# Mutating a minibinder against Lmo2690

The target is the bacterial protein Lmo2690.

Target sequence: MITNESIMDATLCMMAKHGIKGSTTRQLAEAAGINEATIFKKFKSKDNLIHMTLEVQFESMKAEINQFFDKDFESAKVFLRQASQFISDIYEKYRDFMVISVREMGSKDMEFIDPSIVEYLYERVNEKVKEMVPSKNSAQEADAISLILNSVILLIMVEKVRDDIYKRPPTITTTADSLADVLLKLLK

Starting binder sequence: SAEEERKRLFAMLAELKEEFKELMPALSKSRESAKDKMKDVGEKFRKVFEILASLAKRDDVDDEQKALYAIAGKLALRFANLLINLSKQ

Backbone model:
């Protein structure tokens, strides 16, 4: 039985390949293994199918970001190691949504997602670093750690998106463990 | 001295923090309007690379720290090149 989730998954894949508006209703129906009438029946329109597909992905990914960052961590080192792994894992799970989010950033079709998922992640990193650095009593250190961590996260995600778009081997080969070690020692 | 170079590094990081803070919302609104900011941030990351490369070569920096500065420098340069390249698209 073909579910709404299955139809939205196929739609997401097509949007990642061809852009948000790059497919006709017939092409989306074909990708999902259904006819166009089923799209109308379940989603009312192509535009609503696209909107719901992006909204479900955004809310699901945001919930996982919240689940990770709402945890208490034993130390900054533990947080950085787990954050590095989390970024890799969440990219793999939301690969197509990440490709769309980066490629279509600033488009009118993405306006209803506010803040963007990248901007949301940036803010959650800032909040967690600020919480975890109070024992050092230095706002400047917390700001520097936040900047470096967010820069590395953005680099990883954008390079993964570009690798996917250009269908090439992974560009980033530096391990999460090495990055955590550098961040902890660089700022001491 | 290594201490002087670390002071330059942190001064550059503080300046870069302000630029990066402005970049994220600009990208979410329009990549086209964010091109100048991307280029500016990218060029500042290149300067961060230059300071880290200098630290990685100093006699008054131990070998473990040299290795860390070299790794950090490569990441900074990679990010700088990414932002500058994207600013041209």
């Amino acid at each position: 039985m073909i579910t709404n989730e299955s139809i939205m998954d196929a739609t997401l894949c097509m949007m990642a390949k061809h852009g948000i508006k790059g497919s006709t209703t017939r092409q989306l129906a074909e990708a999902a293994g259904i006819n166009e009438a089923t799209i109308f029946k379940k989603f009312k329109s192509k535009d609503n199918l696209i909107h719901m597909t992006l909204e479900v992905q955004f809310e699901s990914m945001k919930a996982e970001i919240n689940q990770f960052f709402d945890k208490d961590f034993e130390s900054a080192k533990v947080f950085l190691r787990q954050a590095s792994q989390f970024i890799s894992d969440i990219y793999e799970k939301y690969r197509d949504f990440m490709v769309i989010s980066v490629r279509e950033m600033g488009s009118k079709d993405m306006e209803f997602i506010d803040p963007s998922i990248v901007e949301y992640l940036y803010e959650r990193v800032n909040e967690k670093v600020k919480e975890m650095v109070p024992s050092k009593n230095s706002a400047q250190e917390a700001d520097a750690i936040s900047l470096i961590l967010n820069s590395v996260i953005l680099l990883i995600m954008v390079e993964k998106v570009r690798d996917d778009i250009y269908k090439r081997p992974p560009t980033i080969t530096t391990t999460a463990d090495s990055l955590a070690d550098v961040l902890l020692k660089l700022l001491k | 001295s290594a201490e002087e170079e670390r002071k330059r590094l942190f001064a550059m990081l503080a300046e870069l923090k302000e630029e990066f803070k402005e970049l994220m919302p600009a990208l979410s609104k329009s990549r086209e309007s964010a091109k100048d900011k991307m280029k500016d941030v990218g060029e500042k990351f290149r300067k961060v690379f230059e300071i880290l490369a200098s630290l990685a070569k100093r006699d008054d920096v131990d070998d473990e720290q040299k290795a860390l500065y070299a790794i950090a420098g490569k990441l900074a340069l990679r990010f700088a090149n990414l932002l500058i390249n994207l600013s041209k698209q």

All structures and outcomes here are computed predictions, and none has been measured.

## Trial 1: Phe45His and Ala76Ile

Binder Phe45, on helix 2 against target Ser151, becomes histidine, while Ala76, on helix 3 without a lasting target contact, becomes isoleucine. The modelled interface improves greatly, and this variant becomes the template for further mutations. His45 hydrogen-bonds to target Ser151, Ile76 grazes target Ile148 and Ser151, and binder Arg6 and Phe10 gain contacts. A polar partner for the serine and fuller packing may both help, but their effects cannot be separated.

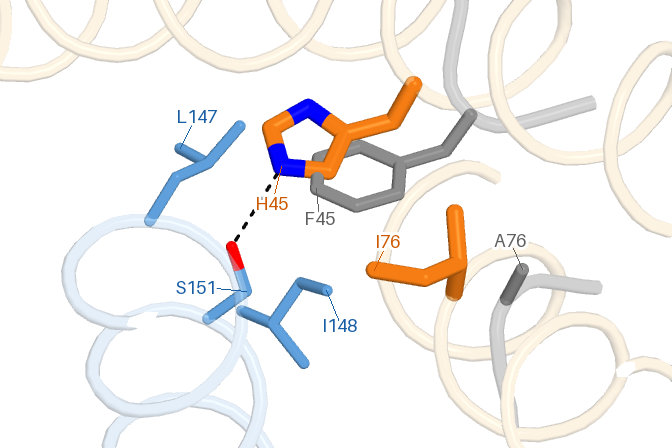
Phe45His and Ala76Ile near target Leu147, Ile148 and Ser151, with old side chains gray, new ones orange and target residues blue. Only one of the repeated predictions is pictured each time, with dashes for its possible hydrogen bonds; a bond that most other predictions lack is treated as absent in the text.

## Trial 2: Phe79Thr

Threonine replaces Phe79, which lies on binder helix 3 against target Ser151, Leu154 and Leu155. The variant underperforms the template in silico. Thr79 touches Ser151 and hydrogen-bonds to its backbone but reaches neither leucine, suggesting that the bond cannot repay the lost hydrophobic packing.

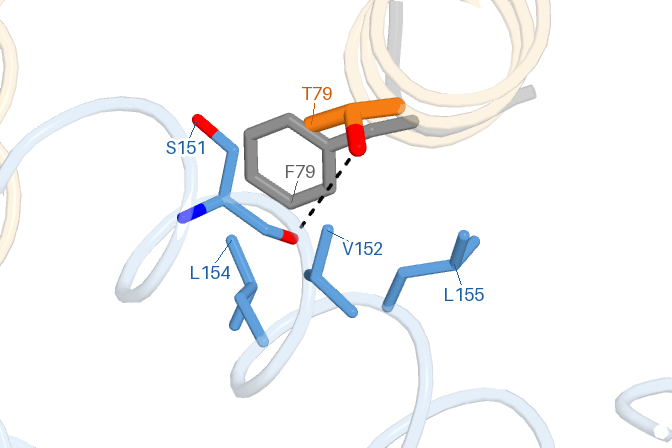
Phe79Thr beside target Ser151, Leu154 and Leu155.

## Trial 3: Phe10Tyr and Pro25Asn

On binder helix 1, Phe10, touching target Glu141, Ala144 and Leu186, becomes tyrosine, and Pro25, touching target Glu119, becomes asparagine. The modelled interface deteriorates. Tyr10 sits against target Gln140 and Glu141, while Asn25 only brushes Glu119. The hydroxyl may draw the ring away from its nonpolar partners, though either mutation could be responsible.

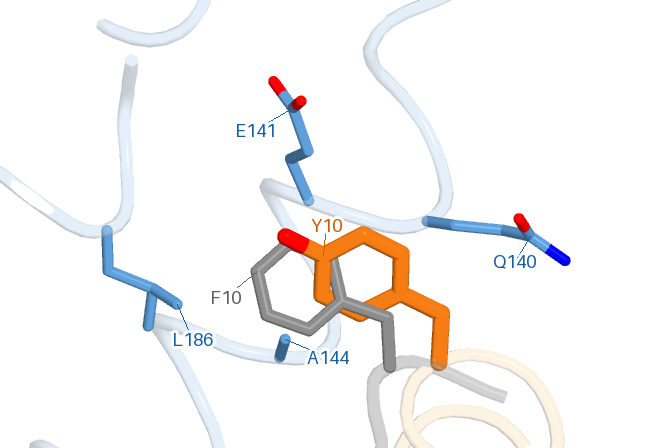
Phe10Tyr with target Gln140, Glu141, Ala144 and Leu186.

## Trial 4: Leu13Phe

Leu13, on binder helix 1 among target Ala144, Leu147 and Ile148, changes to phenylalanine. In silico, this underperforms the template. The ring keeps the same partners, but binder Phe10 loses target Glu141 and Leu186, so the added bulk may displace this neighbour one turn away.

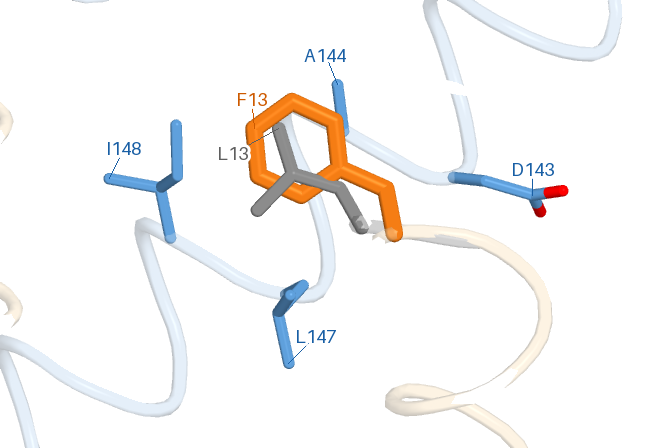
Leu13Phe among target Ala144, Leu147 and Ile148.

## Trial 5: Lys29Glu and Leu75Lys

Binder Lys29, on helix 1 and just reaching target Gly106, becomes glutamate, and Leu75, on helix 3 against target Val152, becomes lysine. The modelled interface deteriorates sharply, and the binder cannot be placed reliably. Burying a charge beside valine is a plausible cause, although the charge reversal at position 29 may contribute.

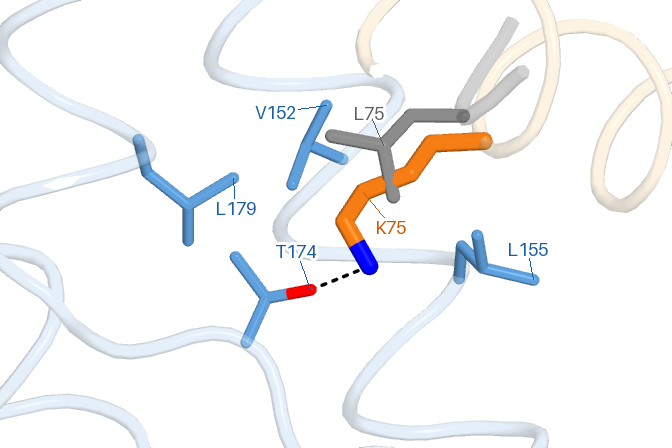
Leu75Lys near target Val152, Leu155, Thr174 and Leu179.

## Trial 6: Phe10Asp

Aspartate takes the place of binder Phe10, whose ring meets target Glu141, Ala144 and Leu186. The mutant underperforms by a wide margin in silico, with no dependable binding geometry. Aspartate probably gives up hydrophobic packing while bringing a negative charge close to Glu141.

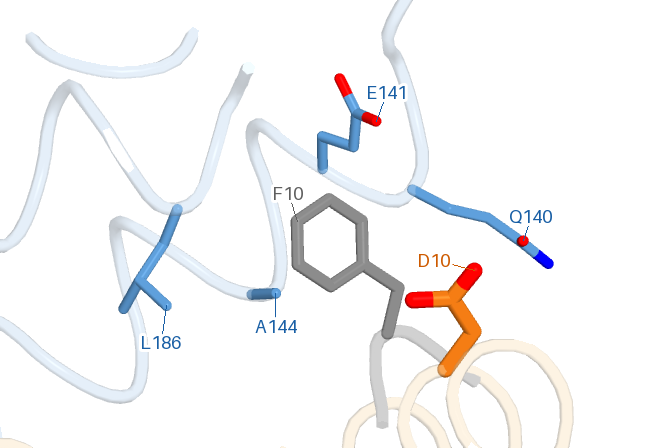
Phe10Asp near target Glu141, Ala144 and Leu186.

## Trial 7: Phe20Leu

Phe20, on binder helix 1 against target Tyr122, Leu147 and Leu154, becomes leucine. This variant outperforms the template in silico and replaces it. Leu20 keeps those partners, binder Met24 gains target Leu154, and binder Arg31 bonds to the backbone of target Arg103, although binder Phe10 and Ser28 give up contacts. The smaller side chain may let the helix settle more comfortably.

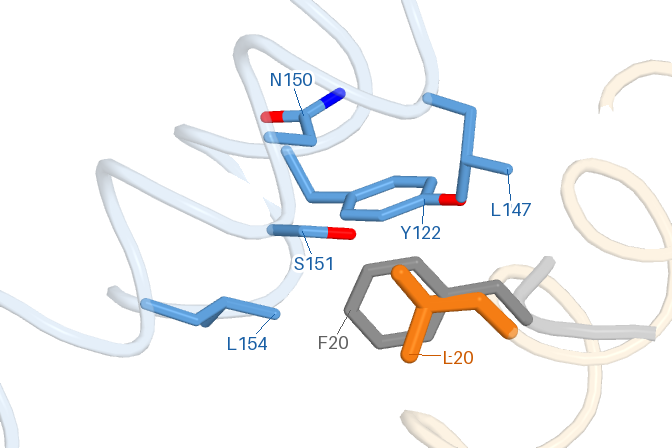
Phe20Leu among target Tyr122, Leu147 and Leu154.

## Trial 8: Arg6Tyr

Arg6, on binder helix 1, hydrogen-bonds to the backbone of target Leu186, Leu187 and Lys188. With tyrosine there, the modelled interface deteriorates markedly. Tyr6 holds no persistent target contact. Arginine's reach and positive charge likely suit the exposed carbonyls where the target's last helix ends.

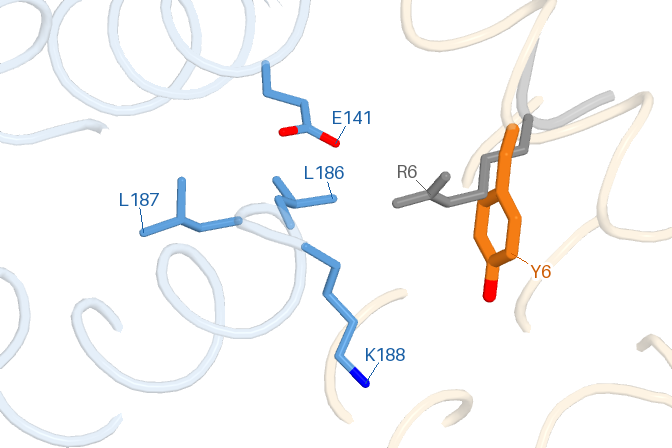
Arg6Tyr beside target Leu186, Leu187 and Lys188.

## Trial 9: His45Ser

Binder His45, hydrogen-bonded to target Ser151, is shortened to serine. The result underperforms heavily in silico and yields no trustworthy pose. Serine can also hydrogen-bond, but it is probably too short to bridge the gap or fill the space.

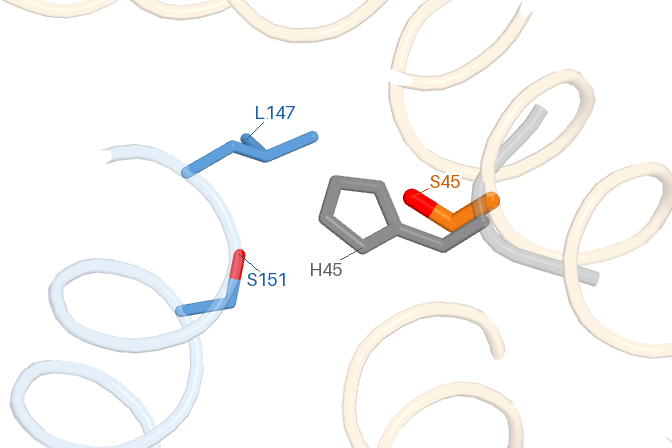
His45Ser with target Leu147 and Ser151.

## Trial 10: Arg78Glu

Glutamate replaces Arg78 of binder helix 3, which touches target Leu155 and hydrogen-bonds to the backbone of target Thr171. The modelled interface holds about level, and the template keeps arginine. Glu78 retains the Leu155 contact without the bond, suggesting that neither this bond nor the positive charge is essential.

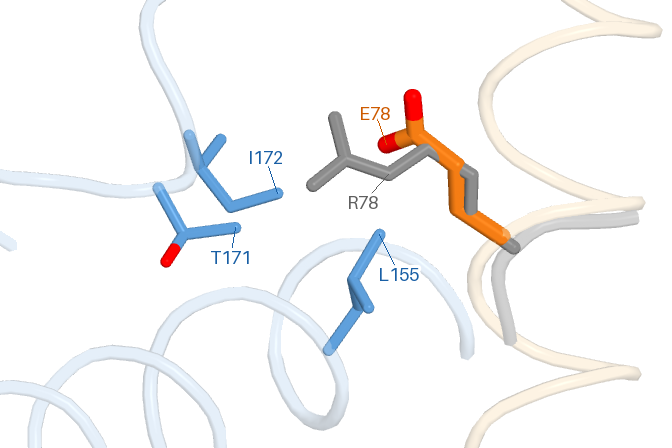
Arg78Glu near target Leu155, Thr171 and Ile172.

## Trial 11: Leu13Tyr and Leu20Val

Binder Leu13, against target Ala144, Leu147 and Ile148, becomes tyrosine, and binder Leu20, against target Tyr122, Leu147 and Leu154, becomes valine. Together they underperform severely in silico, leaving the binder's placement uncertain. Tyrosine may crowd a nonpolar patch and valine may leave a gap, but the trial isolates neither effect.

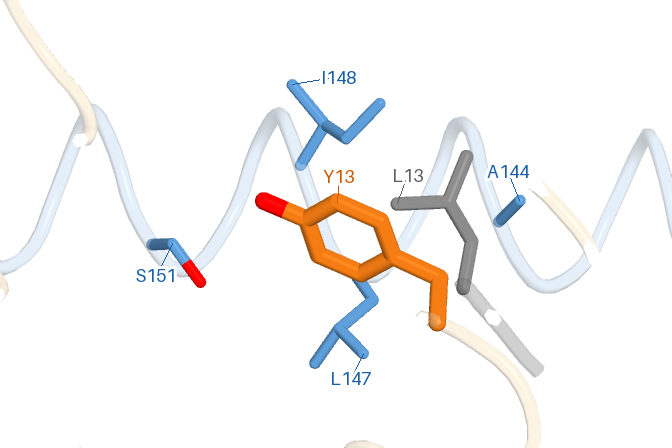
Leu13Tyr among target Ala144, Leu147 and Ile148.

## Trial 12: Leu75Phe

Binder Leu75, resting on target Val152, is enlarged to phenylalanine. The modelled interface deteriorates. Phe75 keeps Val152 and adds target Thr174, but binder Met24 loses target Leu154 and binder Arg31 loses its bond to target Arg103. The ring may shift the binder at the expense of distant contacts.

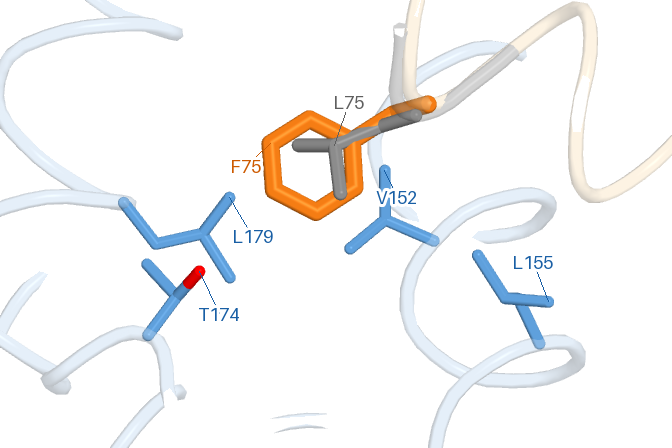
Leu75Phe beside target Val152, Leu155 and Thr174.

## Trial 13: Lys17His and Lys29Gln

Lys17, on binder helix 1, forms a salt bridge with target Asp143, touches target Asn126 and Ser146, and bonds through its backbone to target Tyr122. It becomes histidine, while binder Lys29, grazing target Gly106, becomes glutamine. Performance in silico is essentially unchanged, and neither mutation is kept. His17 touches only Asp143, and Gln29 still grazes Gly106. New contacts, binder Ala14 with target Gln140 and binder Ser28 with target Ser116, may offset the losses.

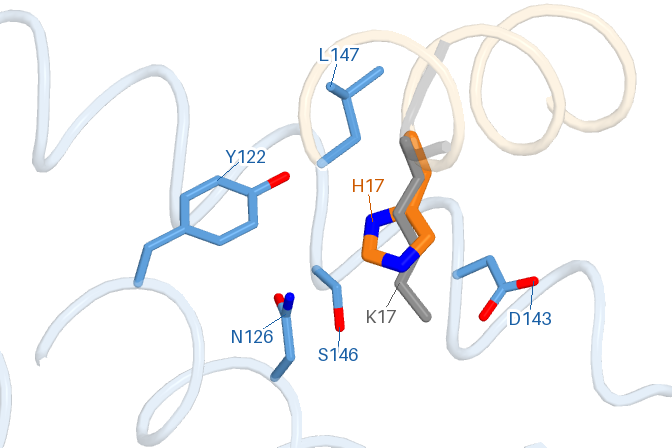
Lys17His with target Tyr122, Asn126, Asp143 and Ser146.

## Trial 14: Phe79Tyr

This mutation adds a hydroxyl to binder Phe79, which covers target Ser151, Leu154 and Leu155. The modelled interface deteriorates steeply, and no reliable arrangement emerges. The site probably offers the hydroxyl too little room or no hydrogen-bond partner.

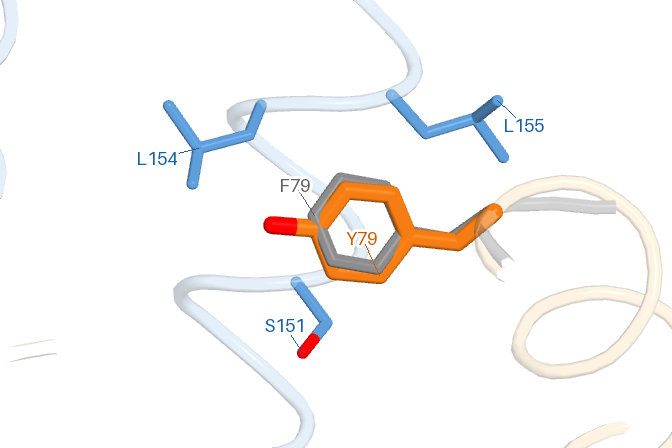
Phe79Tyr laid onto the template's pose, near target Ser151, Leu154 and Leu155.

## Trial 15: Arg6Phe and Leu20Trp

Binder Arg6, bonded to the target's C-terminal backbone, becomes phenylalanine, and binder Leu20, against target Tyr122, Leu147 and Leu154, becomes tryptophan. In silico, the pair greatly underperforms the template. Phe6 merely skims target Leu186. Trp20 keeps the leucine's partners, but binder Lys17 and Lys21 lose their backbone bonds to Tyr122. Losing arginine could be enough, judging by Arg6Tyr, so tryptophan's share is unclear.

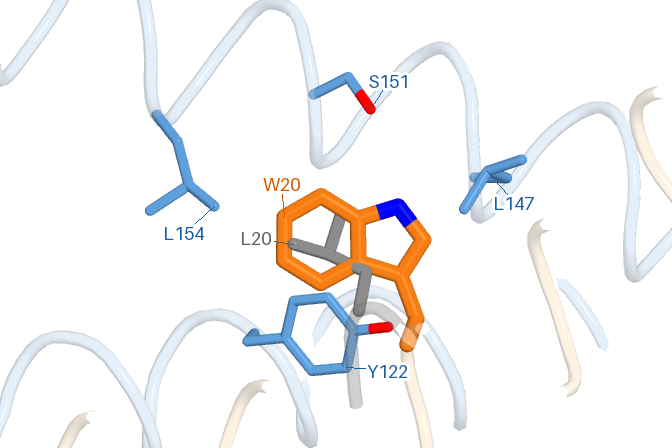
Leu20Trp among target Tyr122, Leu147 and Leu154.

## Trial 16: Ala72Gly

Ala72, on binder helix 3 in light contact with target Val182 and Leu186, becomes glycine. The modelled interface deteriorates substantially. Gly72 grazes only Val182, and binder Leu75 loses target Val152. These small changes hardly explain the size of the effect; glycine may also loosen the helix.

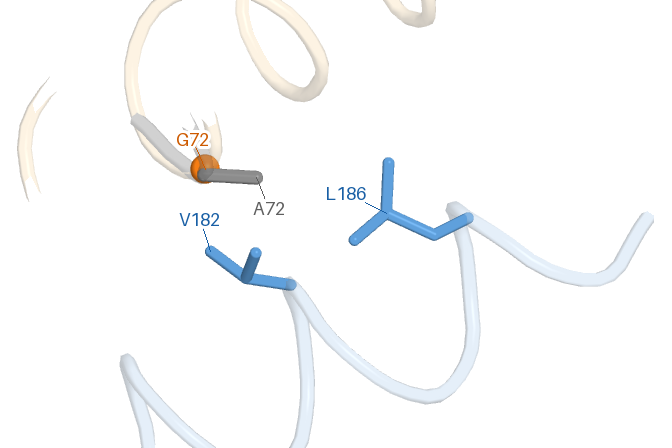
Ala72Gly beside target Val182 and Leu186.

## Trial 17: Leu68Val

Valine replaces Leu68, which sits on binder helix 3 against target Val182 and Lys185. The modelled interface improves, and the mutation enters the template. Val68 meets target Lys185 and Leu186, while binder Gln65 gains a hydrogen bond to the Lys185 backbone. The shorter side chain may let the helices approach more closely.

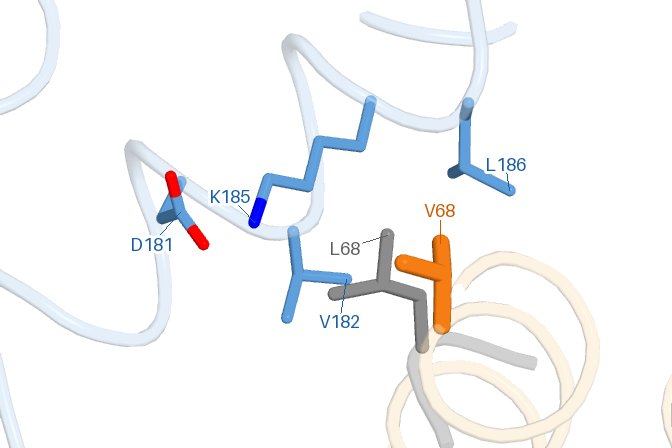
Leu68Val near target Val182, Lys185 and Leu186.

## Trial 18: Leu27Asp

Leu27, on binder helix 1 against target Met105, becomes aspartate. The variant underperforms in silico and is set aside. Asp27 lies against target Glu111 instead, and binder Lys21 gains a salt bridge with target Glu123. Trading a hydrophobic contact for adjacent negative charges likely outweighs that gain.

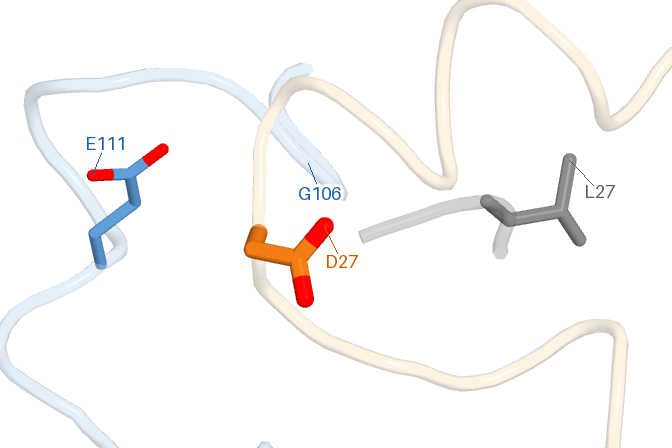
Leu27Asp near target Gly106 and Glu111, with the template laid onto the variant's pose.

## The resulting design

The best design overall carries Phe20Leu, Phe45His, Leu68Val and Ala76Ile. It far outperforms the starting binder in silico, and its interface is predicted with confidence.

Final binder sequence: SAEEERKRLFAMLAELKEELKELMPALSKSRESAKDKMKDVGEKHRKVFEILASLAKRDDVDDEQKAVYAIAGKLILRFANLLINLSKQ

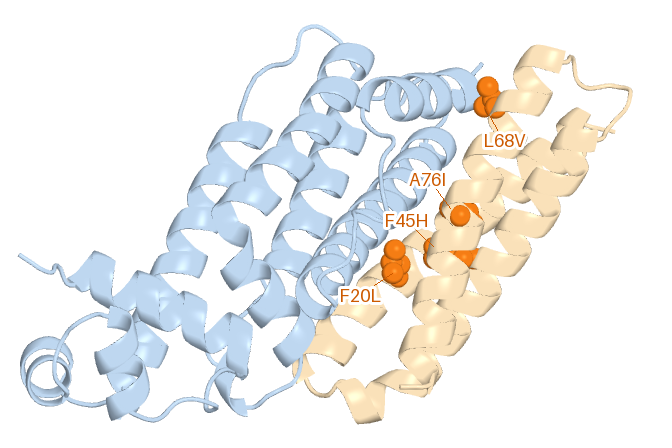
The final complex, with the target pale blue, the binder pale orange and side chains that differ from the start as orange spheres.

## What the predictions favor

On binder helix 1, the predictions favor well-fitted hydrophobic side chains: Phe10 at target Ala144, Leu13 at target Leu147 and Ile148, Leu20 at target Tyr122 and Leu154, and Leu27 at target Met105. On binder helix 3, they favor Phe79 over target Leu154 and Leu155, Leu75 against target Val152, and compact Val68 and Ala72 beside target Leu186.

The preferred polar residues have enough reach to hydrogen-bond: binder Arg6 to the target's C-terminal backbone, and binder His45, introduced alongside Ile76, to target Ser151. Binder positions 17, 29 and 78 appear more tolerant.

The models argue against aromatic rings in place of binder Arg6, Leu13, Leu20 or Leu75, against aspartate at positions 10 and 27, and against serine at 45, glycine at 72 or a hydroxyl-bearing side chain at 79. Across this largely hydrophobic site, matching the available space appears to matter more than adding bulk.